# Mutating a nanobody against an archaeal RNA polymerase subunit

The starting design is a 126-residue nanobody that meets DNA-directed RNA polymerase subunit H, from DPANN archaea, with all three CDR loops. CDR1 touches the target's Q42 and Y77, while CDR2 rests against Y36, I38, P44 and the strand tyrosines Y75, Y77 and Y78. CDR3 forms a backbone hydrogen bond with target V45 and salt bridges with R68 and R79.

Target: MRGDMVEKKIDILKHVLVPKHQILSEKEKLQVLEEYNISPIQLPVIKSKDPIVKAMDAKIGDIIMILRKGPSGEYKYYRRVAD

Starting nanobody: QVQLQESGGGLVQAGGSLRLSCAASGSKGSINIMGWYRQAPGKEREFVAGIHIVGNTEYADSVKGRFTISRDNAKNTVYLQMNSLKPEDTAVYYCAVVNRLDGDYEPGEESAYDYWGQGTQVTVSS

Co-folded model of the target and the binder:
Amino acid sequence: MRGDMVEKKIDILKHVLVPKHQILSEKEKLQVLEEYNISPIQLPVIKSKDPIVKAMDAKIGDIIMILRKGPSGEYKYYRRVAD
Amino acid sequence: QVQLQESGGGLVQAGGSLRLSCAASGSKGSINIMGWYRQAPGKEREFVAGIHIVGNTEYADSVKGRFTISRDNAKNTVYLQMNSLKPEDTAVYYCAVVNRLDGDYEPGEESAYDYWGQGTQVTVSS
Repeated sequence: MRGDMVEKKIDILKHVLVPKHQILSEKEKLQVLEEYNISPIQLPVIKSKDPIVKAMDAKIGDIIMILRKGPSGEYKYYRRVAD
Repeated sequence: QVQLQESGGGLVQAGGSLRLSCAASGSKGSINIMGWYRQAPGKEREFVAGIHIVGNTEYADSVKGRFTISRDNAKNTVYLQMNSLKPEDTAVYYCAVVNRLDGDYEPGEESAYDYWGQGTQVTVSS
């Protein structure tokens, strides 16, 4: 069900940019990898062909931070662009 | 194939503590989510706690504040620290993992878990 209610036009880019998705800087990327003691290939993947990835102009190798809502409030989740 | 080996179960008195561990081996990629489920006799299996590879956690309401989940990504090992144990915590505790990178899964989403351990018995006496 996630993502299938998101509009696929100009409004999708607006939804993607409003606190849900952000491309990490190189500094932020290294901080996340060190914090969780992982390499980039261990991260969950988002496909380079994904409409959200295209709308953000994200490139393979970018790490995207996603603000998700859980029972205790918002939390950060991370995916690597790959394919 | 991912293999899961639980340890740390046993008999403890109410108010006591136990620490469960589960090591995952055989994965060639990342283990997205590691979690704990439990099943008491005559009851359905229920979610206890789960943790994403990037540290985000979820707990069942019944254990919140008493149980802490953590993971060591270098060892592909998940831990469950169980404090202030109650007789109703008595169950077989199962380690489970989501070993998929290309989905959007939550720690409490039971159908997402594709590998399950054999379970370790936890018994809390009064």

Residues are numbered sequentially along each chain, not by an antibody scheme. All structures and binding effects here are computed, and none has been tested experimentally.

## Step 1: S30->G

In CDR1, S30 lies against target Q42 and hydrogen-bonds to its backbone. Is the S30->G variant predicted to bind worse? No, better, and it becomes the running best. Glycine only grazes Q42, and CDR3 loses contacts too, so the contacts don't explain the gain.

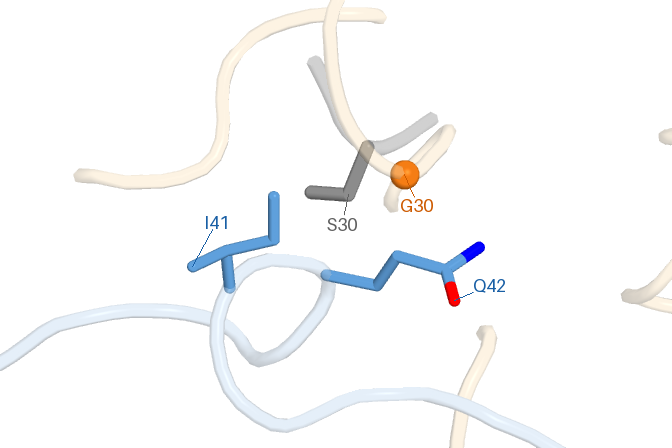
S30->G beside target I41 and Q42, with the old side chain gray, the new one orange and target residues blue. Throughout, dashed lines are the polar contacts of just the one model drawn; a bond that most other predictions lack is treated as absent in the text.

## Step 2: V54->Y/D104->E

V54 in CDR2 nestles among target Y36, Y77 and Y78, while D104 in CDR3 pairs with R68 and R79. Does V54->Y/D104->E leave predicted affinity intact? No, it drops sharply, and the model finds no reliable placement. Tyrosine may be too bulky here, though the pair doesn't isolate it.

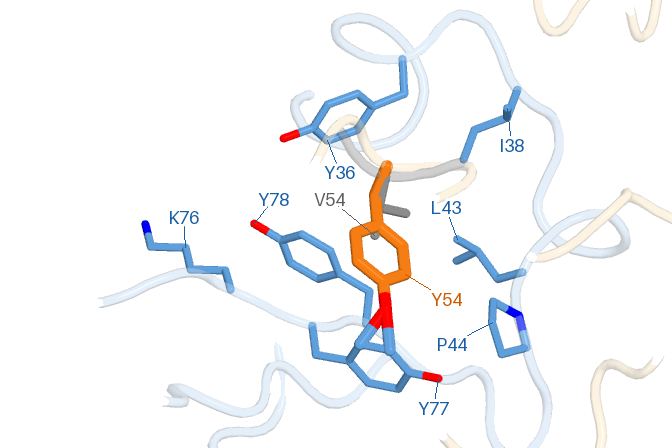
V54->Y with target Y36, Y77 and Y78.

## Step 3: E58->D/D104->E

E58 in CDR2 just brushes target P71, and D104 holds the arginines. Is predicted binding enhanced by E58->D/D104->E? No, it is essentially unaltered, and the running best stays. E104 keeps both salt bridges, while D58 makes no lasting contact. Either acid seems to suit 104, which points to V54->Y as the problem in step 2.

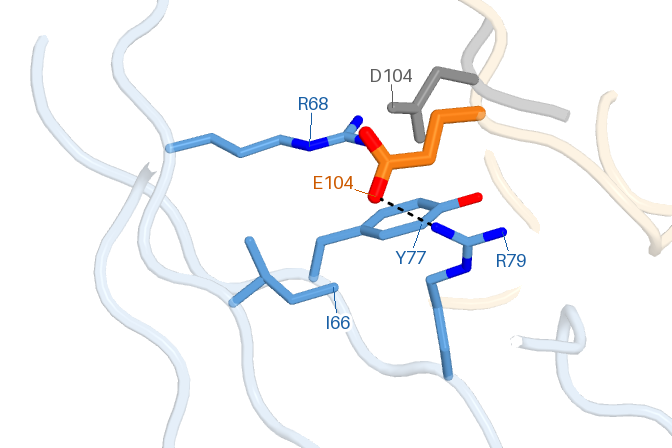
D104->E with target R68 and R79.

## Step 4: L101->V

L101 in CDR3 rests on target L43 and P44, its backbone bonded to V45. Is L101->V expected to bind worse? Yes, far worse, with no dependable pose. Valine is greasy too, but probably too short to cover this patch.

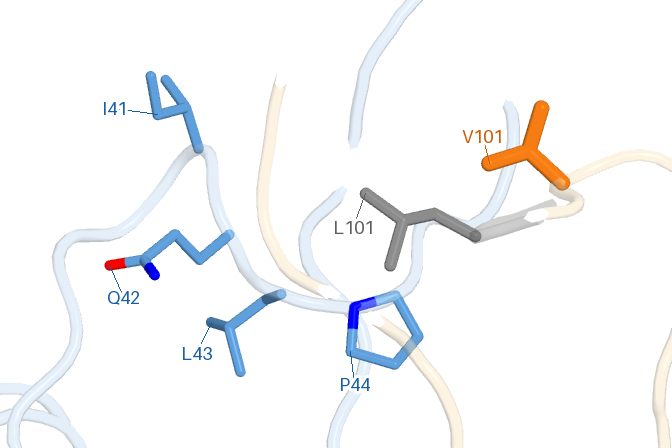
L101->V, laid onto the earlier pose, near target L43 and P44.

## Step 5: I53->L

I53 in CDR2 fits against target I38, Q42 and P44. Does I53->L preserve modeled affinity? No, affinity drops. Leucine keeps I38 and Q42 but loses P44. The two side chains are isomers, so the position of the branch likely matters.

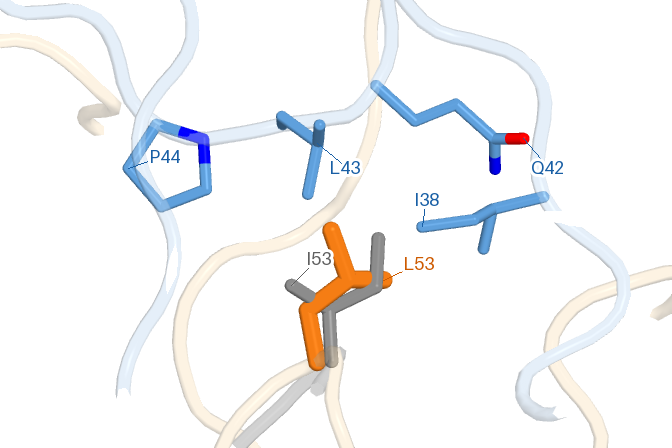
I53->L with target I38, Q42 and P44.

## Step 6: H52->Y

H52 in CDR2 leans on target Y77. Does H52->Y improve predicted binding? No, it is about equal, and the mutation is not kept. The new ring also meets Y77, apparently an adequate substitute, although the binder's N32 loses its hydrogen bond to Y77 and E106 its salt bridge with R68.

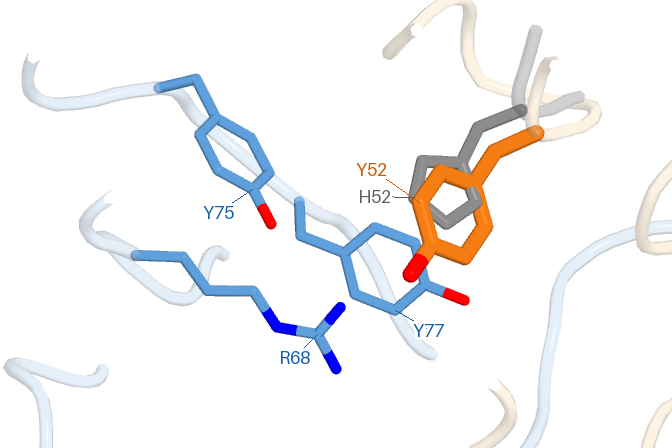
H52->Y with target R68, Y75 and Y77.

## Step 7: G29->L/N56->F

G29 in CDR1 skims target Q42, and N56 in CDR2 sits against Y75. Is G29->L/N56->F predicted to weaken binding? Yes, and the pose becomes uncertain. Both mutations add hydrophobic bulk, and either could be responsible.

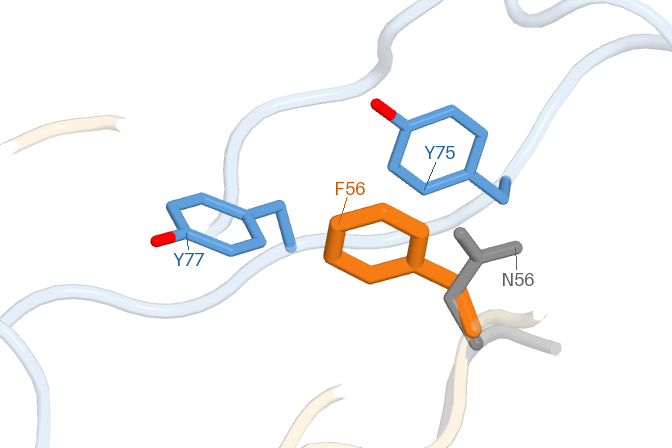
N56->F with target Y75 and Y77.

## Step 8: I53->S/V54->M

Together, I53 and V54 cover the target's I38, P44 and nearby tyrosines. Does predicted affinity survive I53->S/V54->M? No, it falls steeply, and no convincing complex emerges. Serine gives up nonpolar surface and methionine needs more room, so both may contribute.

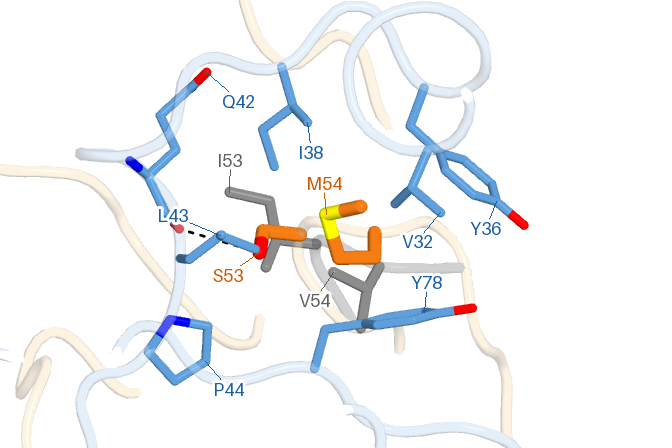
I53->S/V54->M with target Y36, I38, P44 and Y78.

## Step 9: H52->R

H52 still rests on target Y77. Is modeled binding enhanced by H52->R? Yes, and this becomes the running best. Arginine keeps the Y77 contact, where its flat, charged tip could suit an aromatic ring. Yet it sits near the like-charged target R68, and several polar contacts elsewhere vanish, so the gain is not clearly explained.

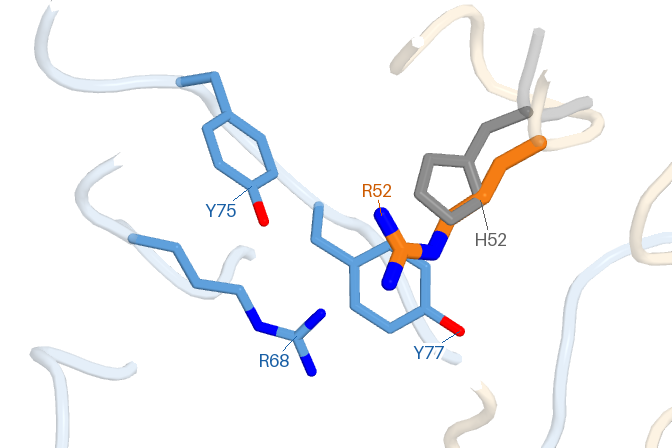
H52->R with target R68, Y75 and Y77.

## Step 10: K28->I/D102->Y

K28 in CDR1 has no steady partner, and D102 in CDR3 hardly reaches target V45. Is K28->I/D102->Y expected to bind worse? No, far better, and both mutations join the running best. Y102 spreads across target V45, K47 and D83 and hydrogen-bonds to the D83 backbone. I28 stays out of contact, making tyrosine the likelier contributor, though neither is tried alone.

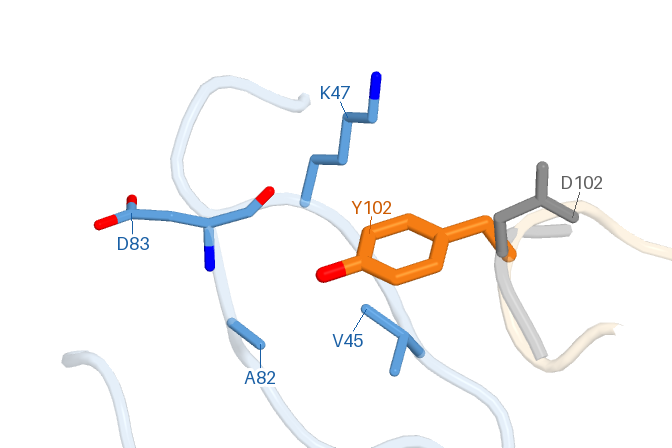
D102->Y with target V45, K47 and D83.

## Step 11: N56->D/Y102->F

N56 touches target Y75, and Y102 spans V45, K47 and D83. Does N56->D/Y102->F leave computed affinity intact? No, it plunges, leaving no trustworthy pose. Phenylalanine lacks the hydroxyl that presumably bonds to D83, while aspartate puts a charge beside Y75. Their effects can't be separated.

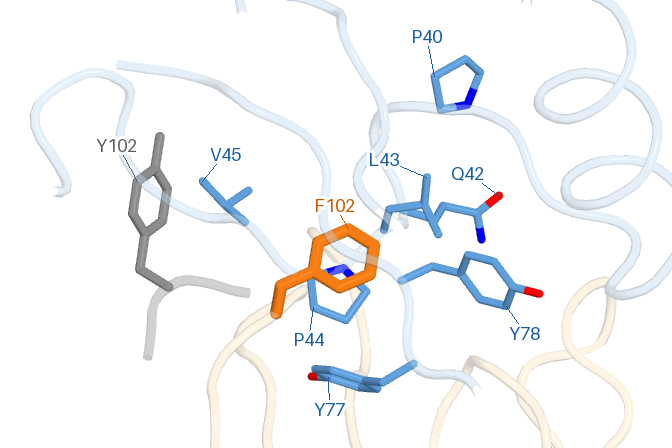
Y102->F, laid onto the earlier pose, with target P44, V45 and Y77.

## Step 12: R52->W

In the running best, R52 lies on target Y77 near R68 and hydrogen-bonds to Y75. Is predicted binding enhanced by R52->W? No, diminished, despite new polar contacts elsewhere. Tryptophan keeps Y77 but drops the Y75 bond. None of the rings tried at 52 makes that bond in these comparisons, which may be arginine's advantage.

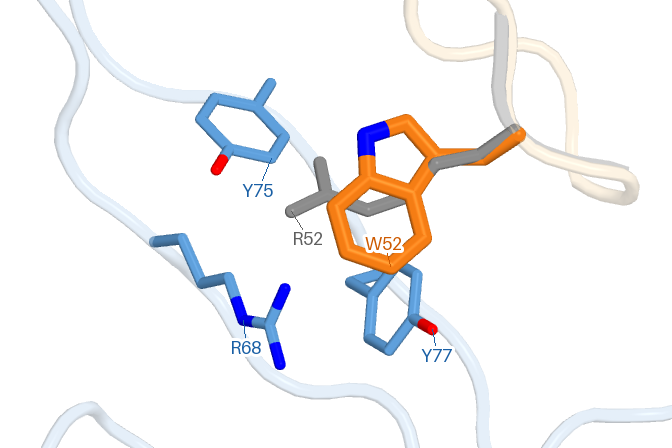
R52->W with target R68, Y75 and Y77.

## Step 13: N32->K

N32 in CDR1 now only brushes target P44 and Y77. Is N32->K predicted to bind worse? Yes, far worse. Lysine reaches onto target L43 and P44, while the binder's L101 loses its hold on Q42, L43 and P44. The newcomer seems to displace a better-suited neighbor.

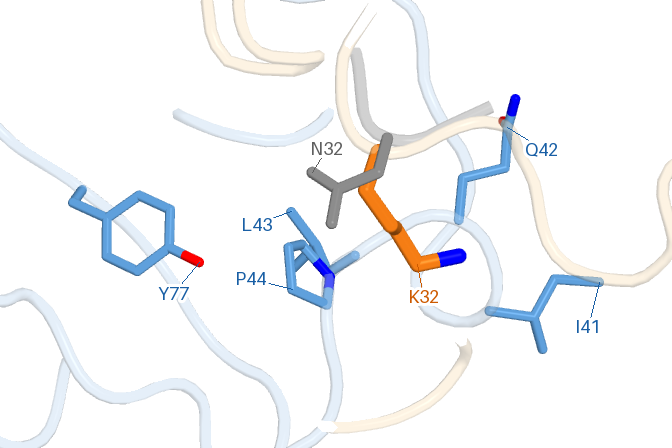
N32->K with target L43, P44 and Y77.

## Step 14: Y102->L

Y102 covers target V45 and K47 and bonds to D83. Does Y102->L maintain modeled affinity? No, it declines. Leucine keeps V45 and K47 but loses D83 entirely, suggesting that tyrosine's reach and polar tip both count.

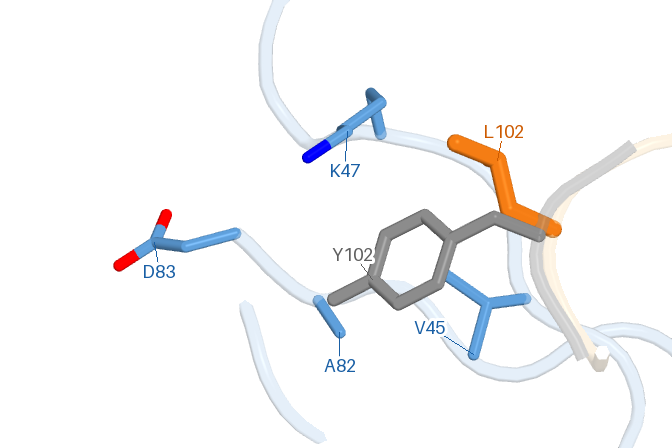
Y102->L with target V45, K47 and D83.

## Step 15: G103->A

G103 in CDR3 lightly touches target V45 and R79. Does G103->A strengthen predicted binding? No, it is greatly diminished. Alanine makes no steady contact, and its neighbors even gain bonds to R79. The contacts don't explain the loss, but the loop may need a backbone shape that favors glycine.

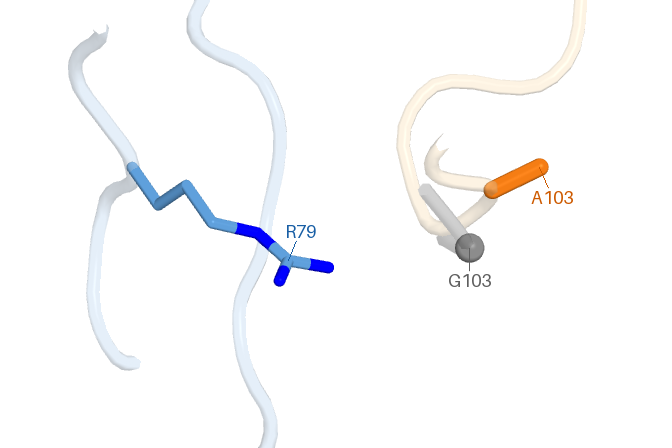
G103->A beside target R79.

## Step 16: L101->S

L101 now lies across target Q42, L43 and P44, its backbone bonded to V45. Is L101->S expected to bind worse? Yes, by a wide margin. The backbone bond survives but the side-chain packing disappears, so that bond alone appears insufficient.

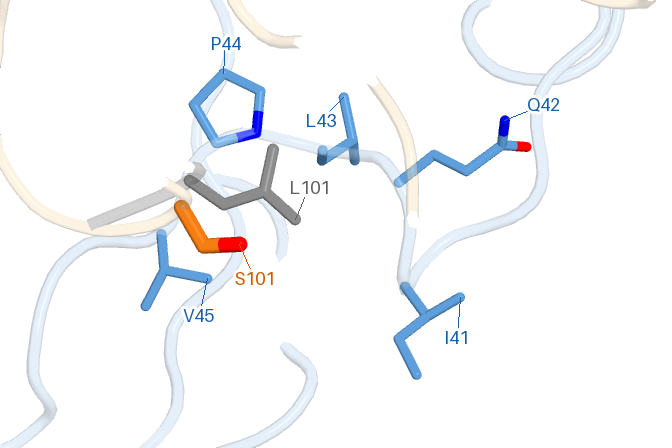
L101->S with target Q42, L43, P44 and V45.

## Step 17: G103->N

G103 makes only glancing contact with target V45 and R79. Does G103->N leave predicted affinity intact? No, it drops heavily. Asparagine grazes R79, while the binder's L101 slips off L43 and Y102 loses its packing against D83. As with alanine, a side chain here may distort the loop.

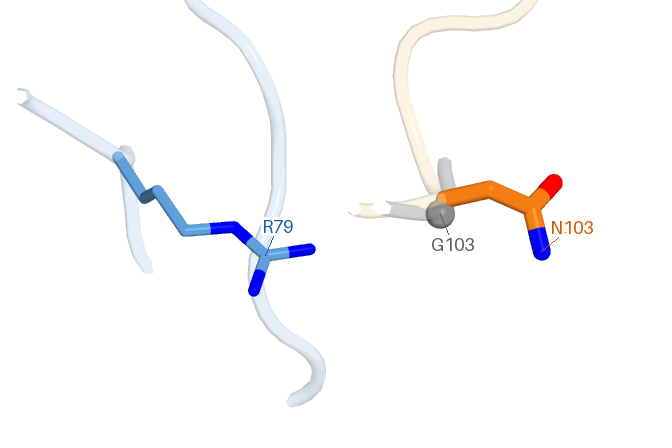
G103->N beside target R79.

## Step 18: V54->L

V54 sits among target Y36, Y77 and Y78, its backbone bonded to Y36. Is computed binding enhanced by V54->L? No, it is much weaker. Leucine keeps that bond and adds target I38 and L43, but loses Y77. Given the earlier tyrosine and methionine variants, this site seems sized for valine.

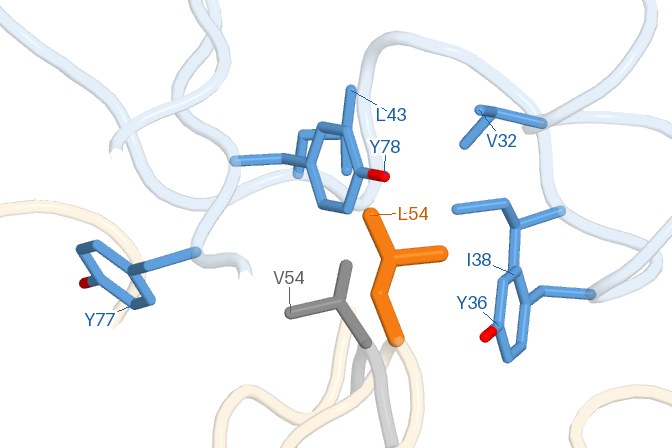
V54->L with target Y36, I38, L43, Y77 and Y78.

## Step 19: L101->E

L101 covers target Q42, L43 and P44. Is L101->E predicted to bind worse? Yes, far worse, and the model cannot settle on a pose. Burying a charge on this largely nonpolar patch is probably costly.

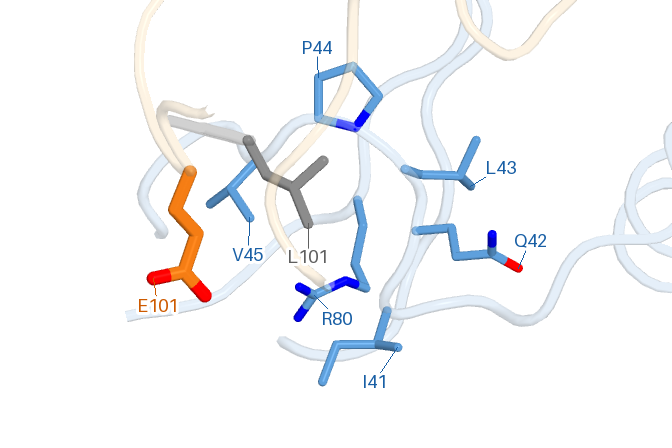
L101->E with target Q42, L43 and P44.

## What this target wants

The best design comes from step 10 and carries K28->I/S30->G/H52->R/D102->Y. It has a confidently modeled interface and is predicted to bind far better than the start.

Final nanobody: QVQLQESGGGLVQAGGSLRLSCAASGSIGGINIMGWYRQAPGKEREFVAGIRIVGNTEYADSVKGRFTISRDNAKNTVYLQMNSLKPEDTAVYYCAVVNRLYGDYEPGEESAYDYWGQGTQVTVSS

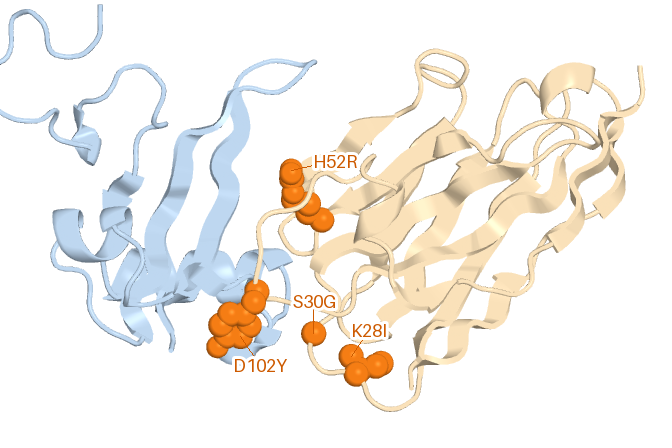
The final complex, with the target pale blue, the binder pale orange and the changed side chains as orange spheres.

The predictions favor closely fitted hydrophobic side chains at the center: isoleucine at binder position 53 against target I38 and P44, valine at 54 among the tyrosines, and leucine at 101 across Q42, L43 and P44. Even conservative swaps lower predicted affinity at all three.

Around that core, they favor tyrosine at 102 reaching target D83, arginine at 52 against Y75 and Y77, and an acid at 104 facing R68. Glycine is preferred at 103, and over serine at 30. The binder's N56 and framework N73 also touch the target, though neither is varied alone.

The changes to avoid, by these predictions, are extra bulk at 54, a shorter or polar residue at 101, a side chain at 103, and a lysine at 32 that crowds L101.